Editing a minibinder against Falsirhodobacter heme oxygenase

The target is heme oxygenase from Falsirhodobacter, possibly a single domain of it: MVHHALDMAVGSFDSLDSYHTYLRANHRFRAMIDPALAGVEVDGWRPRTLLPALNADMADLGLPLPEVRPAPPLTGSALLGCLYVTEGAALGGQILCRRAATLGLTTDHGARHLAGDASSWTAFLARLEAAEGYDADAAAEGAILTFEWAQAAFAKEPT

The starting minibinder is: NIASFIRRFIRKLAERFERIEEDGFNDFVFILLFLLAIAYSIARFLKSRSRSRGGRGRFGELAQELEDFFDRARRIFDRYRRRRRRDD

The two are predicted to dock like this:
């Protein structure tokens, strides 16, 4: 099941043109959310910000950087939900990185933002499990809001 | 209560996914990829920390809800692909 779905999902990585569309959309998403993550700390753990890597990947491929209005910051339990989404999405980069390599893209050129490891994700999940008194509803609302921002970022891609 | 949060999030996501109209259809590939990456990570992490081998614990129920969600998402994606498959 997962392998079949991954084959379908990697369709954006079938050509450089579809990769450019994906890269612009993902850059838009992170430009929207990463400023709100600056300075965030959860019990000594800090989220990854992918925007610098995405900026460099855009430059490698000759893609102009758009102006993007940052999302409003989230706090409390909603922030934990947001971080779950952003850290979880970044974890998939290990699989996508192999597909990007078939296009000649590497973690040194064009695919830096796909360089990931599970240690940040594992450390975050441990904090989330240990978090005292967080509100599961508020966290779920923050997560869904973050997902909707990603959806909007990907919806705005021109063909 | 991480399991409670994840279940509530997945259910809200499923409701959003079912309400996707023509406006959101073009983002389907990203949505599917995003959901697969999250669900795969959750299943691996929770399984490695859980001693429930029969899948009947709280994390087994979560894994089943994720499988059901994946099945629905895959069917939607297959219908979308069939509609666009023949451009030549």
């Amino acid at each position: 099941m997962v392998h079949h779905a991954l084959d379908m999902a990697v369709g954006s990585f079938d050509s450089l043109d579809s990769y450019h569309t994906y890269l612009r959309a993902n850059h838009r998403f992170r430009a929207m959310i990463d400023p709100a993550l600056a300075g965030v700390e959860v019990d000594g753990w800090r989220p990854r910000t992918l925007l610098p890597a995405l900026n460099a990947d855009m430059a490698d491929l000759g893609l102009p950087l758009p102006e993007v209005r940052p999302a409003p910051p989230l706090t409390g339990s909603a922030l934990l939900g947001c971080l779950y989404v952003t850290e979880g999405a970044a974890l998939g980069g290990q699989i996508l990185c192999r597909r990007a390599a078939t296009l000649g893209l590497t973690t040194d050129h064009g695919a830096r933002h796909l360089a990931g490891d599970a240690s940040s994700w594992t450390a975050f999940l441990a904090r989330l499990e240990a978090a005292e008194g967080y509100d599961a509803d508020a966290a779920a609302e923050g997560a869904i809001l973050t997902f909707e921002w990603a959806q909007a970022a990907f919806a705005k891609e021109p063909t | 209560n991480i399991a409670s949060f994840i279940r509530r999030f997945i259910r809200k996501l499923a409701e959003r996914f079912e309400r996707i109209e023509e406006d959101g259809f073009n983002d389907f590939v990203f949505i599917l990829l995003f959901l697969l990456a999250i669900a795969y990570s959750i299943a691996r992490f929770l399984k490695s920390r859980s001693r429930s081998r029969g899948g009947r614990g709280r994390f087994g129920e979560l894994a089943q809800e994720l499988e059901d969600f994946f099945d629905r998402a895959r069917r939607i994606f297959d219908r979308y692909r069939r509609r666009r498959r023949r451009d030549d």

All structures and binding changes here are computed predictions, not laboratory measurements.

The first variant has lysine in place of Arg8, tyrosine in place of Leu13 and glutamine in place of Arg49. We'd expect it to bind far more weakly than the starting design, which remains the incumbent, the best design so far. In the binder's first helix, Arg8 forms a salt bridge with target Asp137, and Leu13 rests on target Ile144 and Phe147. Binder Arg49, in a loop, pairs with target Glu129. The variant has no reliable placement on the target, so a lost charge pair and crowding by tyrosine are only possible causes.

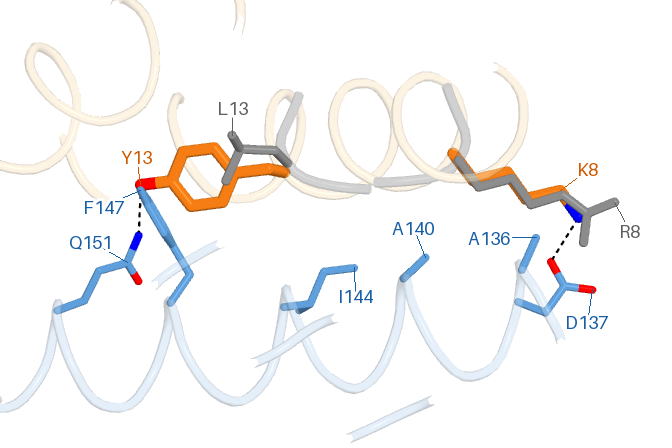
Lysine in place of Arg8 and tyrosine in place of Leu13, with old side chains gray, new ones orange, and target residues including Asp137, Ile144 and Phe147 blue. Dashes in these pictures mark polar contacts in a single prediction; the text counts only contacts that most of the models share.

Carrying methionine in place of Ile20 and asparagine in place of Phe34, the binder is predicted to bind more strongly, and it becomes the incumbent. Position 20, in the first helix, gives up a faint contact with target Gln151. Position 34, in the second, goes from grazing target Ala89 to grazing Val85 and Phe147. These contacts explain little, but the binder also shifts, bringing its Phe28 onto target Met8 and its Phe30 onto target Phe29. The gain may come from this reseating.

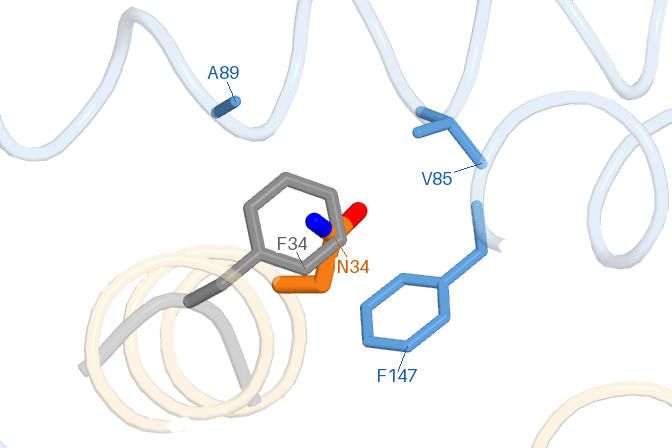
Asparagine in place of Phe34 near target Val85, Ala89 and Phe147, with the old binder overlaid on the new pose.

With methionine in place of Ile2, predicted binding strength seems level with the incumbent's, and the edit is not kept. Either side chain, at the start of the first helix, lies against target Leu128 and Glu129, and the backbone hydrogen bond to target Tyr134 persists. Although binder Phe45 loses touch with target Leu125, the site appears to accept both of these similarly sized hydrophobic residues.

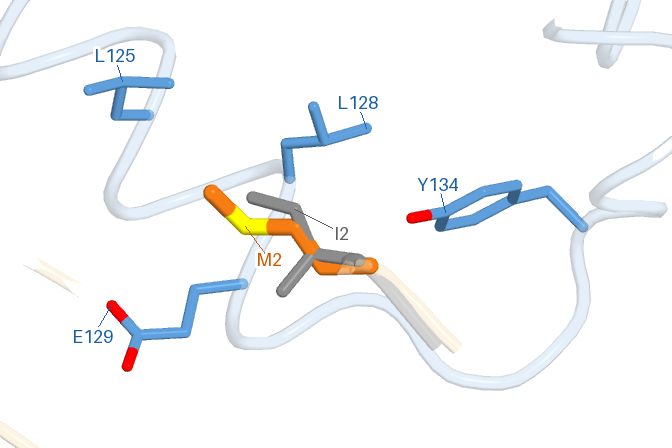
Methionine in place of Ile2, with target Leu125, Leu128, Glu129 and Tyr134.

When you put histidine in place of Arg8, methionine in place of Phe9 and phenylalanine in place of Ile31, predicted affinity falls, so the incumbent stays. Histidine reduces the salt bridge with target Asp137 to a hydrogen bond. Methionine keeps target Tyr84 but loses Val85 and Ile144, while position 31 in the second helix leaves target Phe147 for Phe13, Tyr22 and Leu96. The binder moves and its Phe5 loses several partners, suggesting a poorer seat for the first helix.

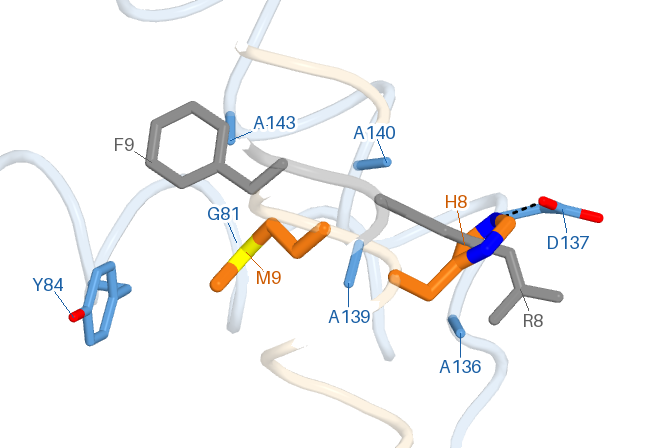
Methionine in place of Phe9 and histidine in place of Arg8, with target Tyr84, Asp137, Ala140 and Ala143.

The next variant has aspartate in place of Asn26, glutamate in place of Asp27 and tyrosine in place of Phe28. The computed call is unfavorable, and none is kept. In the loop before the second helix, position 26 loses target Phe154, and position 27 loses its hydrogen bond to target Gln151. Position 28, just inside that helix, comes off target Met8. Even modest changes in charge, length and polarity seem enough to loosen this turn.

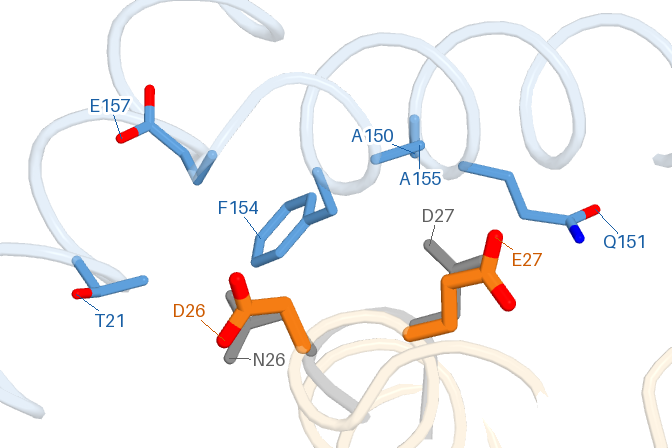
Glutamate in place of Asp27 and aspartate in place of Asn26, with target Gln151, Phe154 and Ala155.

For tryptophan in place of Leu13, serine in place of Phe30 and tyrosine in place of Arg49, we'd expect much weaker binding than the incumbent's, and the variant is dropped. Binder Phe30, on the second helix, fills a hydrophobic patch formed by target Phe29, Val85, Ala89, Phe147 and Ala150. Small, polar serine probably cannot do the same. However, the variant also adds bulk beside target Ile144 and removes a charged partner for Glu129, and it yields no dependable structure to show what happens.

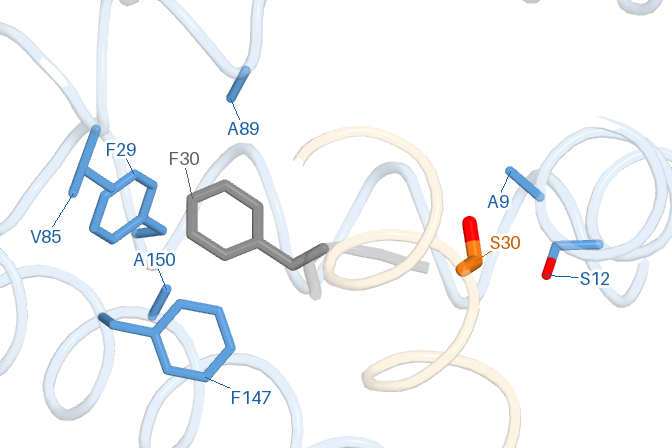
Serine in place of Phe30, overlaid on the earlier design's pose, with target Phe29, Val85, Ala89 and Phe147.

Carrying isoleucine in place of Phe5, isoleucine in place of Leu13 and tyrosine in place of Phe45, the binder is predicted to be far weaker, and the incumbent stands. Binder Phe5 lies against target Gly81, Tyr84 and several alanines, whose small size leaves room for a ring. Binder Leu13 meets target Ile144 and Phe147, and binder Phe45 meets target Leu125 and Glu129. Isoleucine's branched shape may fit the first helix's sites poorly, though the variant's own contacts are uncertain.

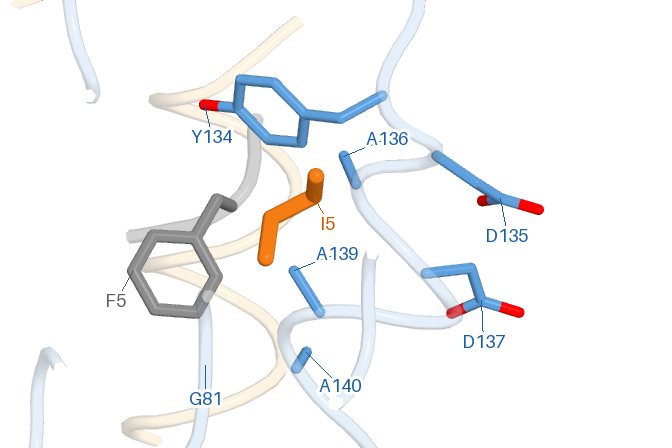
Isoleucine in place of Phe5, overlaid on the earlier design's pose, with target Gly81, Ala136, Ala139 and Ala140.

With histidine in place of Lys12 and aspartate in place of Leu32, modelled binding strength seems far lower than the incumbent's, and both are discarded. Binder Lys12 lies along target Ile144 and pairs with Glu141, while Leu32 on the binder's second helix covers target Met8 and Ala9. No trustworthy arrangement emerges for the variant. Plausibly, the shorter, mostly neutral histidine gives up the salt bridge, and aspartate presses a charge against a nonpolar surface.

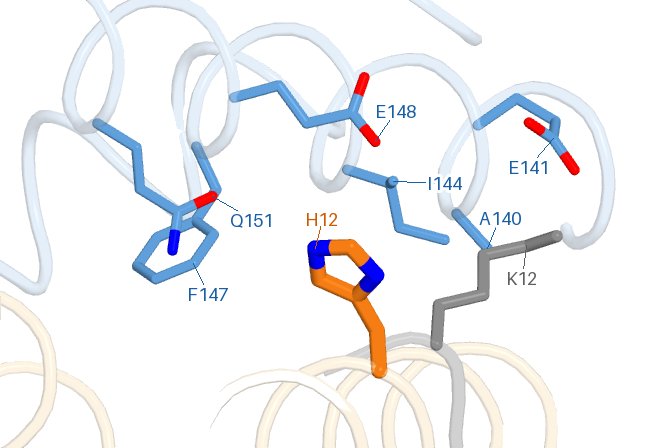
Histidine in place of Lys12, with target Glu141, Ile144, Phe147 and Glu148.

When you put tyrosine in place of Ile2 and tryptophan in place of Phe5, predicted affinity falls steeply, leaving the incumbent unchanged. The original residues seat the start of the first helix against target Leu128 and the alanines around Ala140. Both replacements are larger and may overfill that space, but the variant cannot be positioned with enough certainty to tell.

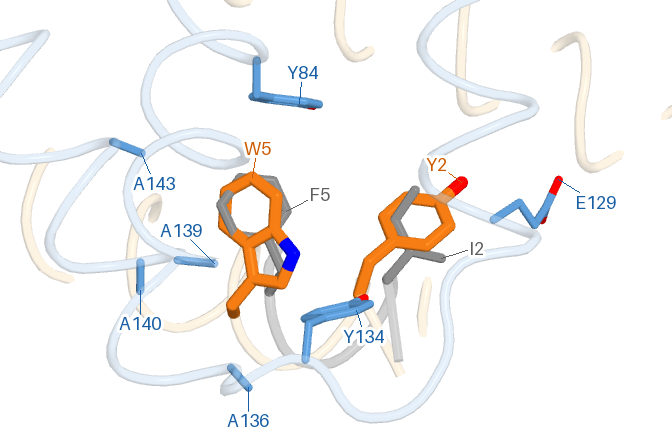
Tryptophan in place of Phe5 and tyrosine in place of Ile2, with target Tyr84, Glu129, Tyr134 and Ala140.

Aspartate in place of Ser41 is evaluated alone, and the computed call is strongly favorable, making this variant the incumbent. Serine, on the second helix, already hydrogen bonds to target Tyr84. Aspartate keeps that bond and also nestles against target Tyr84 and Leu125. A carboxylate is a good acceptor for a tyrosine hydroxyl, so a firmer bond and closer fit may explain the gain, despite the like charge of target Glu129 nearby. The first helix adjusts too, with binder Lys12 reaching target Phe147.

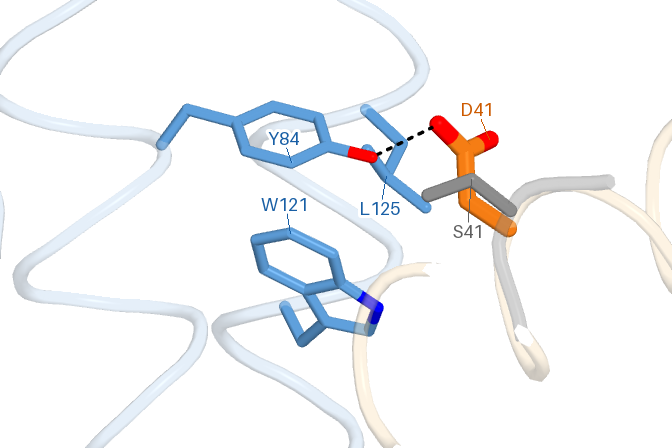
Aspartate in place of Ser41, with target Tyr84, Trp121 and Leu125.

For methionine in place of Ile2, arginine in place of Lys12 and arginine in place of Phe45, we'd expect stronger binding than the incumbent's, and all three carry forward. Binder Lys12 by now pairs with target Glu148; arginine keeps that bridge and adds a hydrogen bond to target Gln151. On the second helix, binder Phe45 only brushes target Glu129, whereas arginine forms a salt bridge with it. Methionine keeps target Leu128 and Tyr134. It was neutral alone in an earlier design, so the arginines are the likelier contributors, though neither is tested separately.

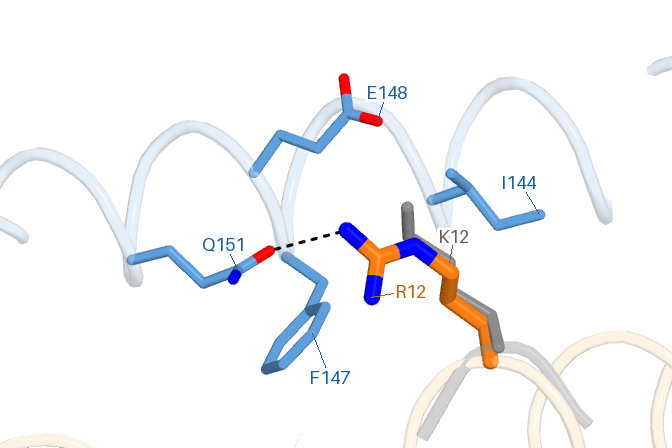
Arginine in place of Lys12, with target Ile144, Phe147, Glu148 and Gln151.

Carrying serine in place of Val29, alanine in place of Leu33 and arginine in place of Tyr40, the binder is expected to be much weaker than the incumbent and is set aside. All three sit on the second helix. Position 29 loses target Tyr22 and Leu96, position 33 trades target Gly92 and Leu96 for Ala5, and position 40 loses target Trp121 and Thr122. The binder shifts, probably because so much hydrophobic contact disappears along one helix.

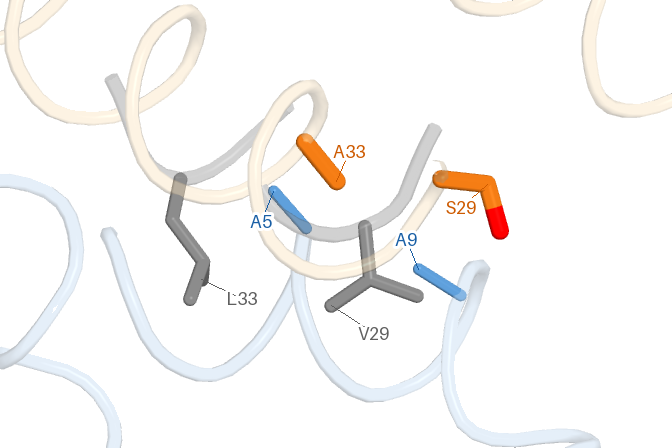
Alanine in place of Leu33 and serine in place of Val29, with target Ala5 and Ala9 and the old binder overlaid on the new pose.

With serine in place of Val29, glutamate in place of Arg74 and tyrosine in place of Arg81, predicted binding strength seems far lower, and the incumbent remains. Serine again loses target Tyr22 and Leu96. On the third helix, reversing the charge at position 74 removes a salt bridge to target Asp7 and a hydrogen bond to His4. Position 81 exchanges its bridge to target Asp14 for hydrogen bonds to the backbone of Met8 and Ala9. The binder moves, and its new contacts apparently fail to compensate.

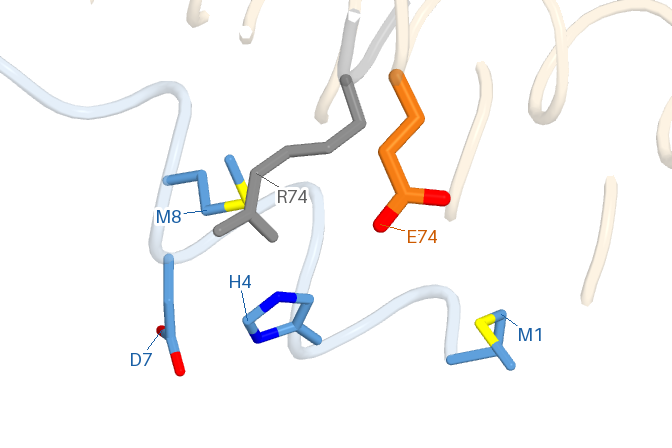
Glutamate in place of Arg74, with target Met1, His4, Asp7 and Met8.

When you put valine in place of Phe5 and methionine in place of Ala37, computed affinity falls, and neither is retained. Valine still meets target alanines but no longer reaches Gly81, Tyr84 or Ala143. On the second helix, methionine keeps target Gly88 and exchanges Trp121 for Leu91 and Gly92. The cost could lie in the space the ring leaves empty, in the added bulk at position 37, or in both.

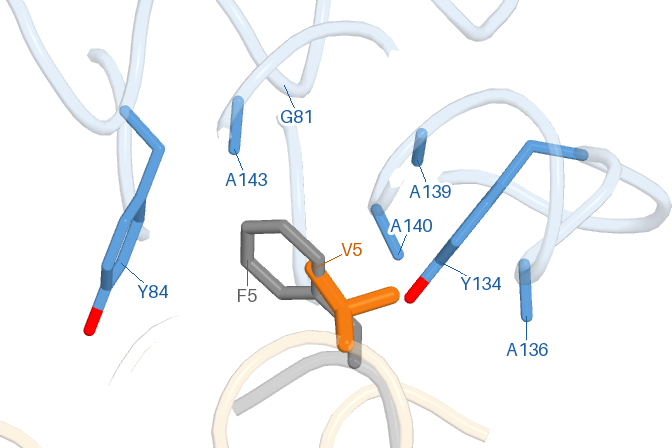
Valine in place of Phe5, with target Gly81, Tyr84, Ala139, Ala140 and Ala143.

Valine in place of Ile6, valine in place of Ile31 and arginine in place of Asn34 are evaluated together. The predicted effect is strongly unfavorable, so the incumbent holds. Position 6 settles more firmly on target Tyr84, but position 31 slides from target Phe147 to Phe154, and position 34 leaves target Val85 and Ala89 to hydrogen bond with Ser12. A long, charged arginine may not fit the nonpolar spot asparagine occupies, which could explain why the whole binder shifts.

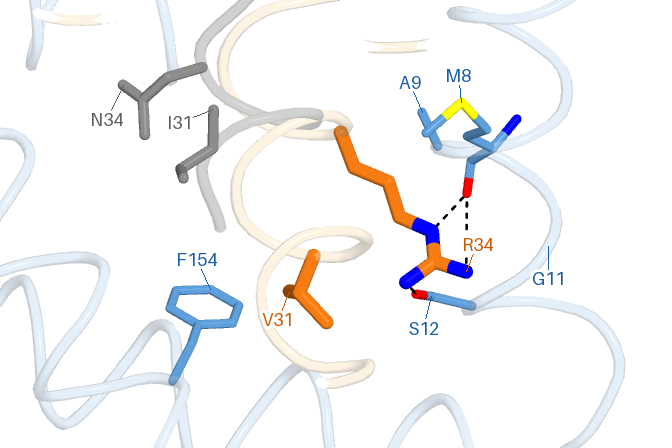
Arginine in place of Asn34 and valine in place of Ile31, with target Ser12 and Phe154 and the old binder overlaid on the new pose.

For tryptophan in place of Met2, glutamine in place of Arg16 and leucine in place of Asp41, we'd expect far weaker binding than the incumbent's, and none is adopted. Leucine cannot make aspartate's hydrogen bond to target Tyr84. On the first helix, tryptophan may crowd target Leu128 and Tyr134, and glutamine may fall short of target Phe147 and Gln151. These remain inferences, since the variant finds no convincing bound position.

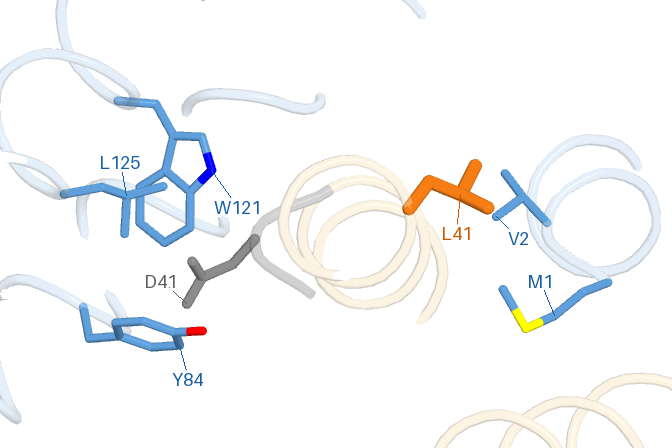
Leucine in place of Asp41, overlaid on the earlier design's pose, with target Tyr84, Trp121 and Leu125.

Carrying asparagine in place of Arg44 and valine in place of Phe70, the binder is predicted to be far weaker than the incumbent, and the edits are dropped. On the second helix, position 44 loses both target Leu125 and a salt bridge to Glu129. On the third, phenylalanine covers target Met1 and Ala5, whereas valine only skims target Val2. Both replacements appear too short to maintain the original contacts.

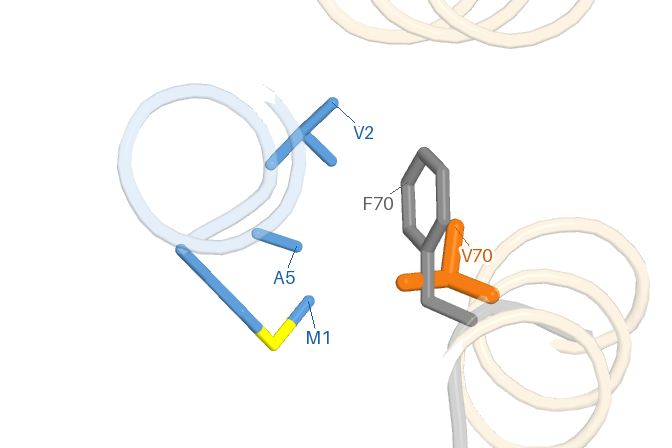
Valine in place of Phe70, with target Met1, Val2 and Ala5.

The best design overall, predicted to bind far more strongly than the start, has methionine in place of Ile2 and Ile20, arginine in place of Lys12 and Phe45, asparagine in place of Phe34 and aspartate in place of Ser41.

Its sequence is: NMASFIRRFIRRLAERFERMEEDGFNDFVFILLNLLAIAYDIARRLKSRSRSRGGRGRFGELAQELEDFFDRARRIFDRYRRRRRRDD

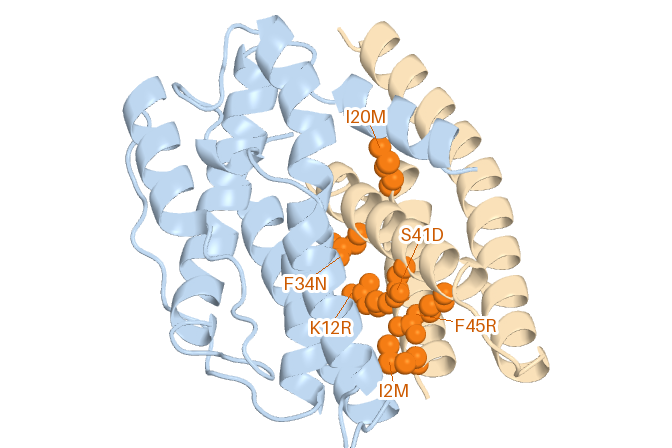
The whole final complex, with the target pale blue, the binder pale orange and side chains that differ from the start as orange spheres.

Against this target, the predictions favor a closely fitted hydrophobic center. On the binder's first helix, that means isoleucine or methionine at position 2, phenylalanines at 5 and 9 beside target Tyr84, and leucine at 13 against target Phe147. On the second, it means keeping the ring of Phe30, the aliphatic residues at 29 and 31 to 33, and Tyr40 against target Trp121, with compact residues at 34 and 37. The clearest single preference is aspartate at 41, hydrogen bonded to target Tyr84.

Around that center, the predictions favor arginines facing the target's acidic residues: binder position 8 with Asp137, 12 with Glu148, 44 and 45 with Glu129, 74 with Asp7 and 81 with Asp14. They disfavor removing those charges, resizing binder Phe5, altering the turn at 26 to 28, and making the second helix's hydrophobic contacts small or polar. These cautions all come from combined edits, so each position's share remains uncertain.